Changing a nanobody against a Dyella DsbC/G domain protein

The target is the disulphide bond isomerase DsbC/G N-terminal domain-containing protein from Dyella.

Target sequence: MRRRNTMLHALTLFLAFSGAAAAASPTPCDGVDRHLTDSQKAQWAAPIAKQFGVAKVDVLQSFAYGHWRIVYAATHETDEVFLFYAGDPTTSRYVTLWGGAAMEDEEAEIRAWALKDAPGIPERLAACFAWHVSKHRDM

Starting nanobody, numbered sequentially along the chain: EVQLVESGGGLVQPGGSLRLSCAASGGLFVLFIVGWFRQAPGKEREFVAAIRPILGSTAYADSVKGRFTISADNSKNTAYLQMNSLKPEDTAVYYCAKLYGRRVEDWGQGTLVTVSS

Predicted complex (target, then binder):
Amino acid sequence: MRRRNTMLHALTLFLAFSGAAAAASPTPCDGVDRHLTDSQKAQWAAPIAKQFGVAKVDVLQSFAYGHWRIVYAATHETDEVFLFYAGDPTTSRYVTLWGGAAMEDEEAEIRAWALKDAPGIPERLAACFAWHVSKHRDM
Amino acid sequence: EVQLVESGGGLVQPGGSLRLSCAASGGLFVLFIVGWFRQAPGKEREFVAAIRPILGSTAYADSVKGRFTISADNSKNTAYLQMNSLKPEDTAVYYCAKLYGRRVEDWGQGTLVTVSS
């Protein structure tokens, strides 16, 4: 049936290809792991609160690539912060931080800042962060 | 809550200089965008300058470029506006502001700058 008409067959191929293309929209965050479980939130909250010097934090988002992780947290005493870890938040200290809203035209400058102030951060993670905070925030 | 306190306003002759200060409390200053705005009598409040202390990046209104310099001292939670080559048209109440993107979240109470012979 689908091979009866060359134009309809081409349309059928477009529909199948369109479904695959729609599922594969590229972003700077491709390959960055955004999973965050309730167990991780519970495990990281107290160590991060102690590191930051506040009574309590809520862990809201995580961006992981390689051995690096950016944790987004509510501190209840400041603007919400992105904390940059070159390792596990429970056993290491963040190396730098970002907070507050980014302007849409700051993406390149924020990426350059991340590469400079978080030395060793993978370029994919820096690019993902800069794109996320300037143009495509979940919040 | 973030509080912003301006100081350094006053009377100055044309061609003179003033330095405004904006001391912040509450929040985490290095993460702010700090802006200066001004309002002349009978006019709307207008943008003057802004700094993002964590990047060190700055922006200026065209009317003040080359004459005004914004800076920040993160250790003092303070932003500064150095105003040089002042003109009578710079006469205004100057407001410090904490921005979130392009929106002002917090205003200071203002400090009056008068440029007059």

Every structure and binding effect described here is a computed prediction, and none is an experimental measurement.

1. Suppose someone claims that the R102M variant is a better predicted binder than the parent sequence, at this point the starting nanobody. Do you agree? You should disagree; it is predicted to bind worse. In the binder's CDR3, R102 rests against target M103, and methionine keeps that contact, so the contacts do not explain the decline. The change does remove a positive charge, which may matter beside an acidic stretch of the target. The parent sequence stays.

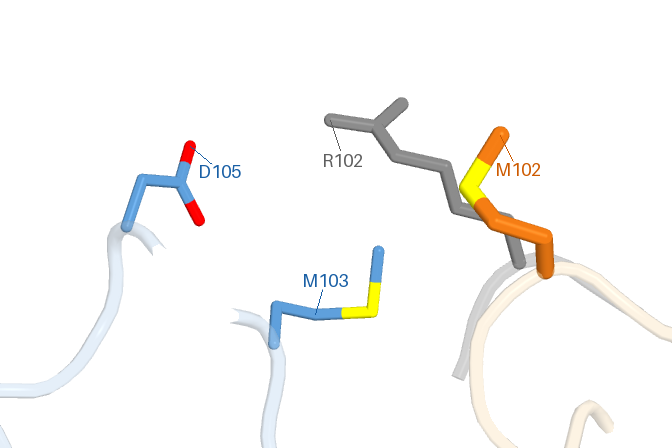
R102M is shown near target M103 and D105, with the old side chain in gray, the new one in orange and the target's residues in blue. The close-ups each come from a single predicted structure, whose polar contacts are dashed; the text follows the consensus of the predictions, so the two can differ.

2. Would dropping G101E from the panel mean missing a better predicted binder? No, drop it; predicted binding falls sharply. The binder's G101, also in CDR3, only grazes target A101 and M103, and with glutamate there the nanobody has no reliable modelled position on the target. One possible reason is repulsion, since the target loop it faces leads into the acidic D105 and E106. Glycine stays.

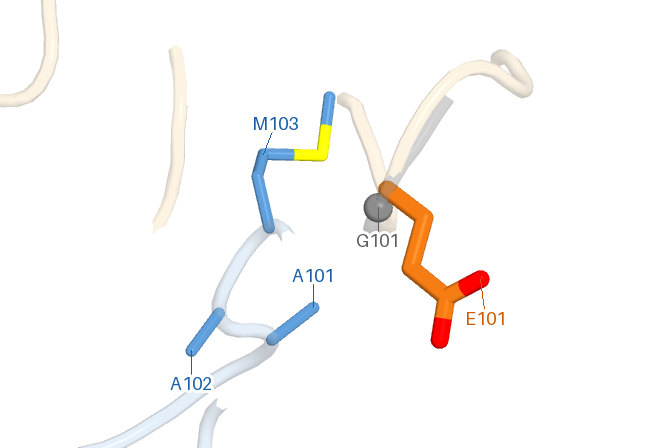
G101E is shown with target A101, A102 and M103.

3. Is the predicted effect of R52V on affinity positive, negative or null? Strongly negative. The binder's R52, in CDR2, lies against target W98 and E106, forms a salt bridge with E106 and hydrogen bonds to the backbone of target A101. The valine variant yields no trustworthy complex. Valine is short, uncharged and has no side-chain hydrogen bond donor, so it probably cannot take over the arginine's work. The change is set aside.

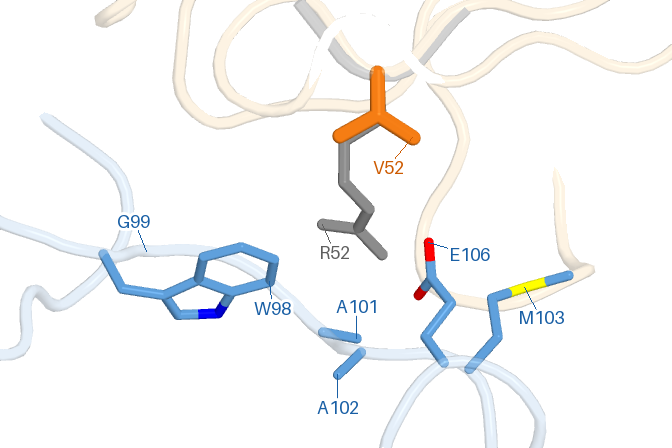
R52V is shown near target W98, A101 and E106, with the variant laid onto the earlier design's pose.

4. If a supervisor asks whether the L28R version is predicted to bind better than the parent sequence, what do you say? Yes, it is the better predicted binder. In CDR1, L28 sits against target F52, in a helix, and T78, in a loop. Arginine keeps both contacts and adds a hydrogen bond to the backbone of target F52. Its long hydrocarbon stem can pack much as leucine does while its tip donates hydrogen bonds, and the extra bond may help in this setting. L28R joins the parent sequence.

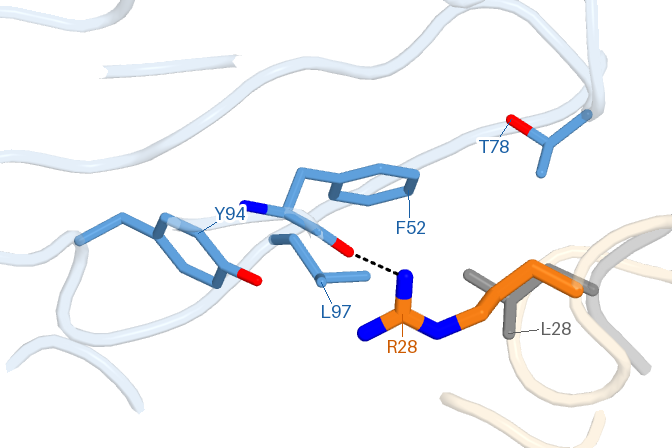
L28R is shown with target F52, T78, Y94 and L97.

5. The R52S variant is a better predicted binder than the parent sequence: agree or disagree? Disagree; it is predicted to bind far worse. As with valine, no dependable arrangement of the two proteins emerges. Serine can form hydrogen bonds, but it has no charge to pair with target E106 and is probably too short to span W98 and the A101 backbone. Being polar does not appear to be enough, and the binder keeps R52.

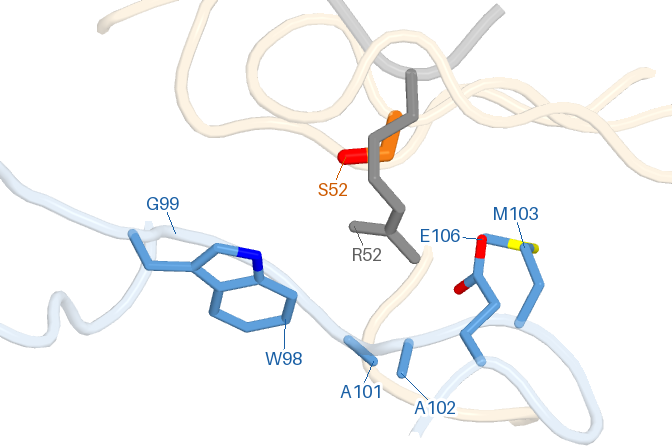
R52S is shown with target W98, A101 and E106.

6. If we leave L31I out, do we miss a better predicted binder? No; modelled binding declines. The binder's L31, in CDR1, lies along the target strand formed by L97, W98 and G99. Isoleucine keeps G99, touches target D79 and makes a backbone-to-backbone hydrogen bond with target G100, but it loses L97 and W98. The two side chains are the same size, yet isoleucine branches closer to the backbone, and that shape seems to fit this surface less well. Leucine stays.

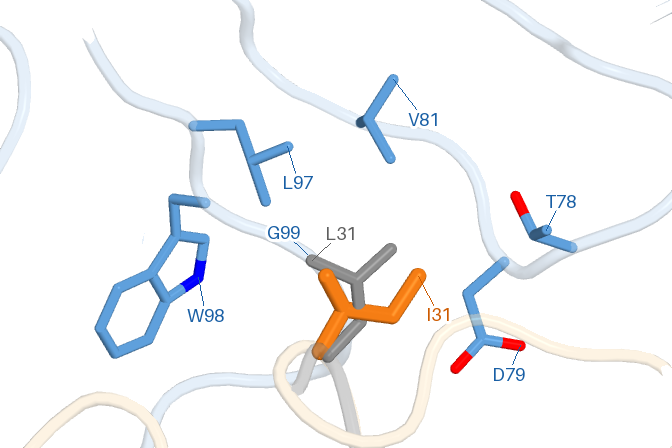
L31I is shown with target D79, L97, W98 and G99.

7. Does L55I have a positive, negative or null effect on predicted affinity? Essentially null. In CDR2, L55 touches target W98 as well as E109 and W113 on a helix. Isoleucine gives up E109 but holds both tryptophans, while binder L31 shifts away from target L97 toward D79 and V81. Covering the aromatic rings appears to be this position's main job, and either side chain can do it. The parent sequence is unchanged.

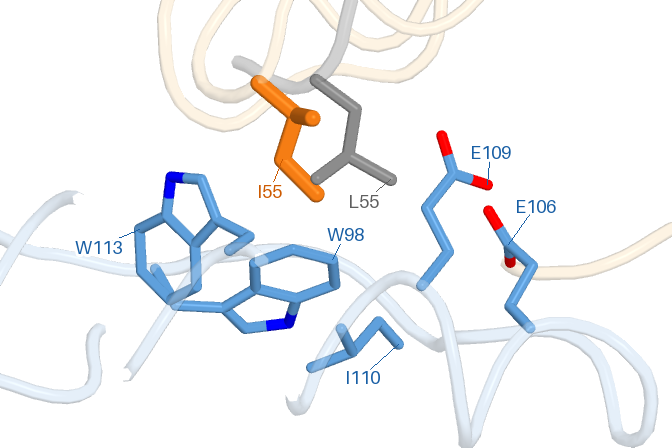
L55I is shown with target W98, E109 and W113.

8. Can you check whether the F29I version is a better predicted binder than the parent sequence? It is; modelled binding improves. Neither phenylalanine nor isoleucine at this CDR1 position makes a lasting contact with the target, but the surrounding contacts move. Binder V30 now meets target L97, and binder L31 gains V81 while leaving L97 and W98. Binder Y100 also loses target G100. The effect is presumably indirect, perhaps through the way CDR1 settles, and the contacts do not show which shift matters. F29I is carried forward alongside L28R.

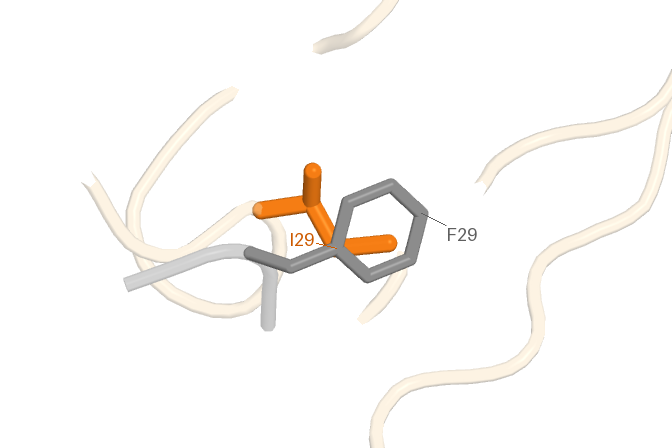
F29I is shown alone, as no target residue is close enough to be drawn.

9. Here is a claim to weigh: the I54Y variant beats the parent sequence in predicted binding. Do you agree? Disagree; it is predicted to bind much more weakly. The binder's I54, in CDR2, nestles against target W98 and W113. Tyrosine keeps W98, but its packing on W113 gives way to a hydrogen bond from the binder's backbone. Neighbouring binder L55 loses target E109, while binder R28 gains a hydrogen bond to the backbone of target G53. The larger ring probably disturbs a close fit against the tryptophans, at a cost the new bonds do not repay. Isoleucine stays.

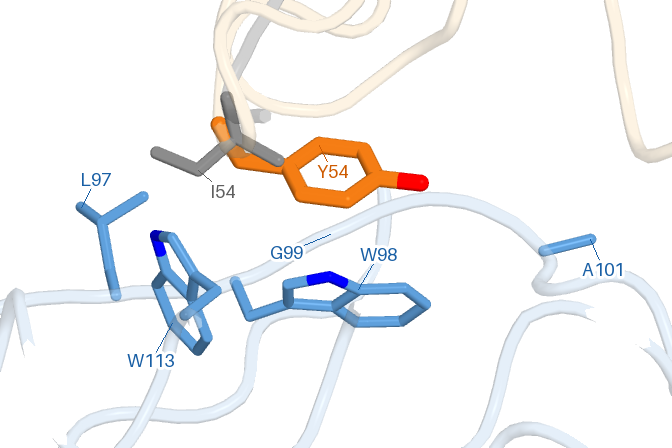
I54Y is shown with target W98 and W113.

10. Would striking R52F from the panel cost us a better predicted binder? No, strike it; computed binding drops steeply. The arginine's packing on target W98, hydrogen bond to the A101 backbone and salt bridge with E106 give way to a complex too uncertain to interpret. Phenylalanine offers bulk and a ring that might suit a tryptophan, but no charge or donor. Taken with valine and serine, this suggests that the site needs arginine's combination of reach, charge and hydrogen bonding. Binder R52 remains.

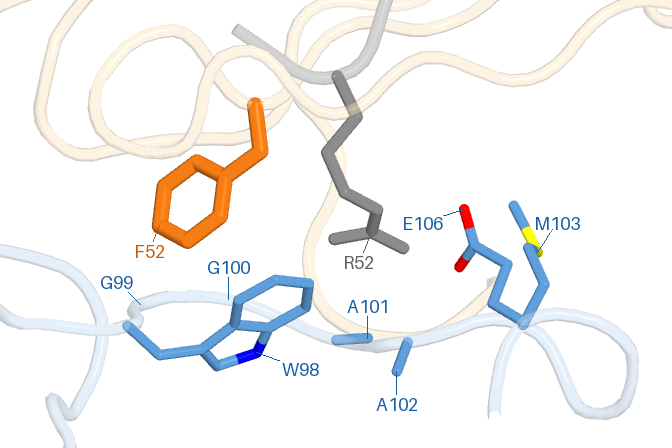
The binder change R52F is shown with target W98, A101 and E106.

11. Is the modelled effect of R28T on affinity positive, negative or null? Negative, by a wide margin. Binder R28 packs against target F52 and T78 and bonds to the F52 backbone, whereas threonine holds no steady contact. Binder V30 also loses target L97, although binder Y100 regains G100. Threonine is shorter than both leucine and arginine and probably cannot reach this patch, leaving CDR1 less well supported. The parent sequence keeps R28.

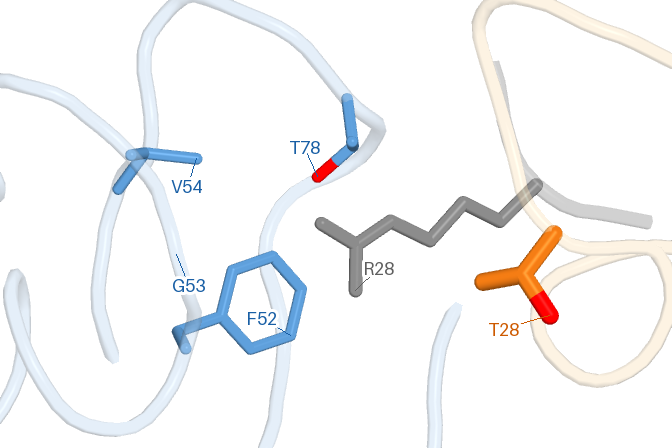
R28T is shown with target F52, G53, V54 and T78.

12. Your supervisor wants to know whether the K98N version is a better predicted binder than the parent sequence. Is it? No, it is predicted to be a far poorer one. The binder's K98, in CDR3, forms a salt bridge with target D79, and the shorter, neutral asparagine loses touch with the target. Binder V30 also parts from target L97. Two shifts look helpful: binder R28 pairs with target E77, and binder E105 no longer sits near the like charge of D79. They apparently cannot make up for the losses, which points to the lysine's salt bridge as an anchor. K98 is retained.

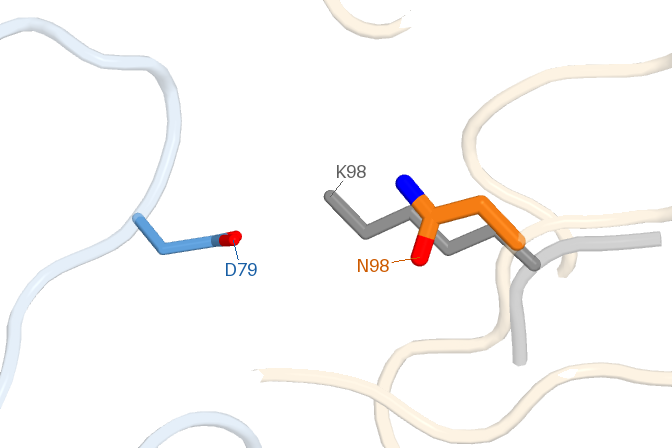
K98N is shown with target D79.

13. Would you agree that the F32I variant is a better predicted binder than the parent sequence? You should not; it is predicted to bind worse. Both phenylalanine and isoleucine at this CDR1 position only brush target D79, so the contacts offer no explanation. The ring may help support the nanobody's own loops, but that is conjecture. Binder F32 stays.

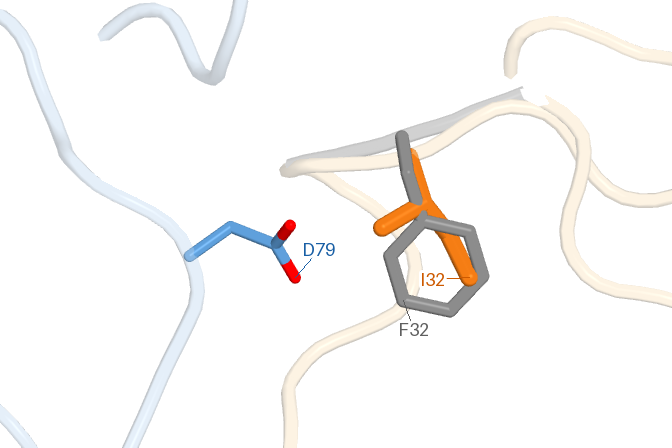
F32I is shown with target D79.

14. Suppose we drop R28L, which restores the starting residue. Do we miss a better predicted binder? No, it is predicted to bind about the same. Leucine keeps the packing against target F52 and T78 and gives up the hydrogen bond to the F52 backbone. This tempers the lesson of L28R: with I29 now next door, the bond seems to add little. What leucine and arginine share, and threonine lacks, is enough length to pack on this patch. The parent sequence continues with R28.

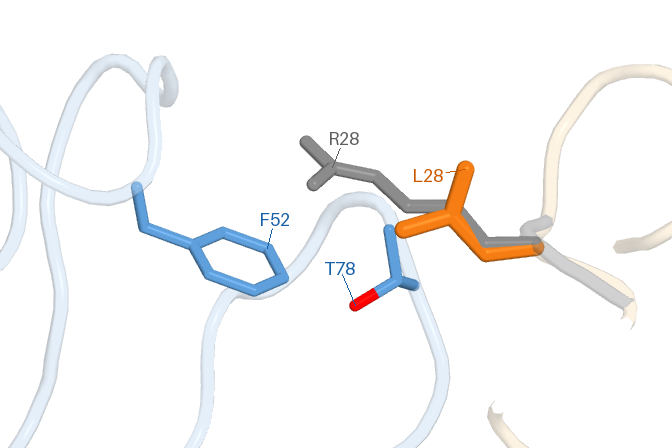
R28L is shown with target F52 and T78, with the old binder laid onto the new pose.

15. Now that the parent sequence carries I29, is the predicted effect of L31I positive, negative or null? Heavily negative. Binder L31 here touches target D79, V81 and G99. Isoleucine keeps V81 and G99, trades D79 for T78 and again forms a backbone hydrogen bond with target G100, while binder V30 loses target L97. Both L31I variants thus cost CDR1 its contact with L97, which suggests that branching near the backbone seats the loop less favorably. Leucine stays.

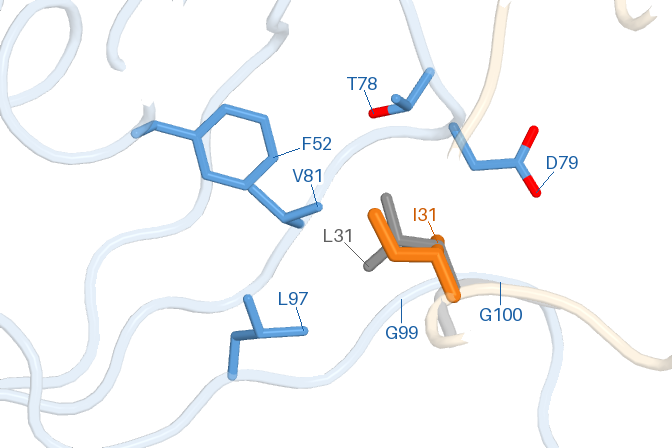
L31I is shown with target T78, D79, V81, L97, G99 and G100.

16. Asked to check whether the R102V version is predicted to bind better than the parent sequence, how do you reply? No, the two are on par in the prediction. Arginine rests against target M103, and valine only skims it. Valine removes the positive charge just as methionine did, so charge alone cannot account for the earlier decline with R102M, although the parent sequence has changed since then. Close packing on M103 looks dispensable here. Binder R102 stays.

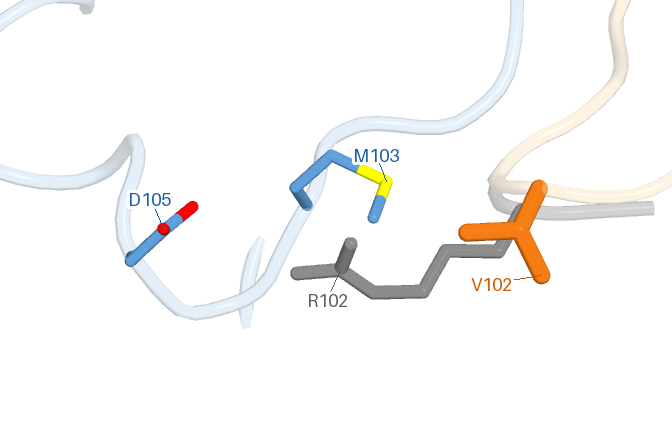
R102V is shown with target M103 and D105.

17. Someone asserts that the G101K variant is a better predicted binder than the parent sequence. Agree or disagree? Agree; it is predicted to bind better. The binder's glycine makes only a glancing contact with target M103, whereas lysine packs against target A101, and the adjacent binder R102 gains a salt bridge with target D105. Since glutamate here was so damaging, the sign of the charge probably matters near this acidic stretch, and the new packing and neighbouring bridge may both contribute. G101K enters the parent sequence.

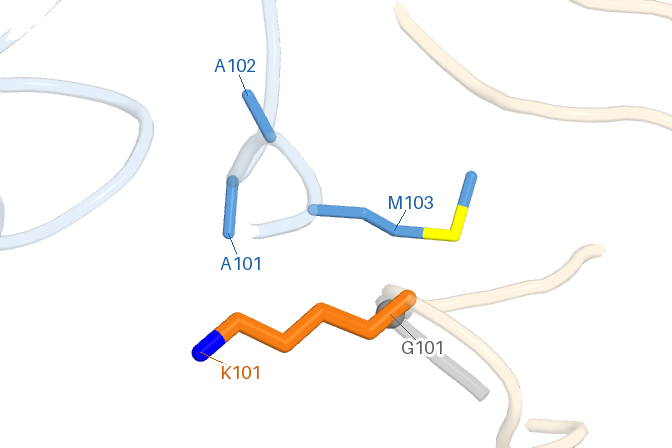
G101K is shown with target A101, A102 and M103.

18. Would removing L31R from the panel mean missing a better predicted binder? No, remove it; predicted binding is far weaker. Binder L31 fits against target D79, V81 and G99, and with arginine in its place the nanobody has no credible modelled placement. A positive charge might look attractive beside D79, but the long, charged side chain probably cannot fit the largely nonpolar spot by V81 and G99. Leucine stays.

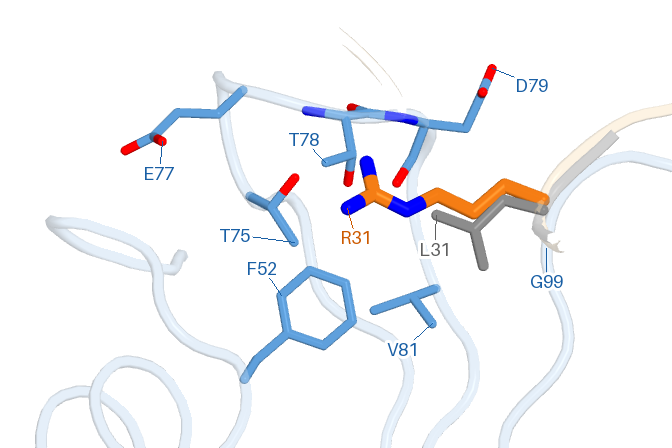
L31R is shown near target T78, D79, V81 and G99, with the variant laid onto the earlier design's pose.

The best design overall carries L28R, F29I and G101K. It is predicted to bind far better than the starting nanobody, and its interface is modelled with confidence.

Final sequence: EVQLVESGGGLVQPGGSLRLSCAASGGRIVLFIVGWFRQAPGKEREFVAAIRPILGSTAYADSVKGRFTISADNSKNTAYLQMNSLKPEDTAVYYCAKLYKRRVEDWGQGTLVTVSS

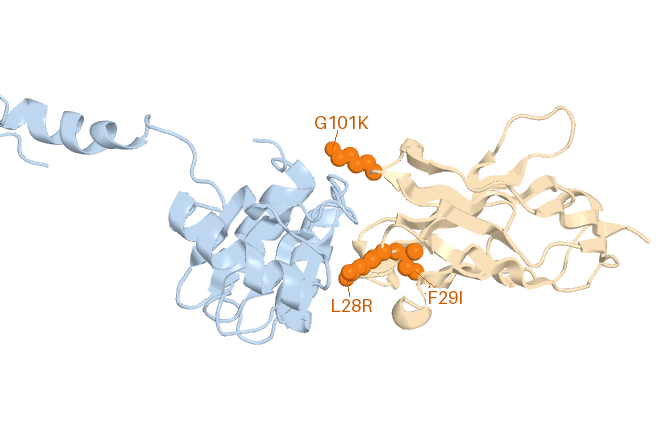
The whole final complex is shown with the target in pale blue, the binder in pale orange and the side chains that differ from the start as orange spheres.

What, then, does this target want from a binder? The predictions favor positive side chains placed against its acidic residues. Binder R52 pairs with target E106 while lying against W98, and binder K98 pairs with target D79; every replacement tried at either position is predicted to be very costly. They also favor lysine at binder position 101, against target A101, with the adjacent R102 reaching target D105.

Around these charges, the predictions favor well-fitted packing. Binder position 28 needs a side chain long enough to cover target F52 and T78, such as arginine or leucine. Position 31 favors leucine against target D79, V81 and G99, with binder V30 on target L97. Target W98 and W113 suit aliphatic partners: isoleucine at binder position 54, and leucine or isoleucine at 55. Binder I29 and F32 are favored despite little or no direct contact.

The predictions argue against neutral replacements for binder R52 or K98, glutamate at 101, tyrosine at 54, threonine at 28, isoleucine or arginine at 31, isoleucine at 32 and methionine at 102. They also warn against trading a close fit for an extra hydrogen bond, since several variants gain such a bond and still lose predicted affinity.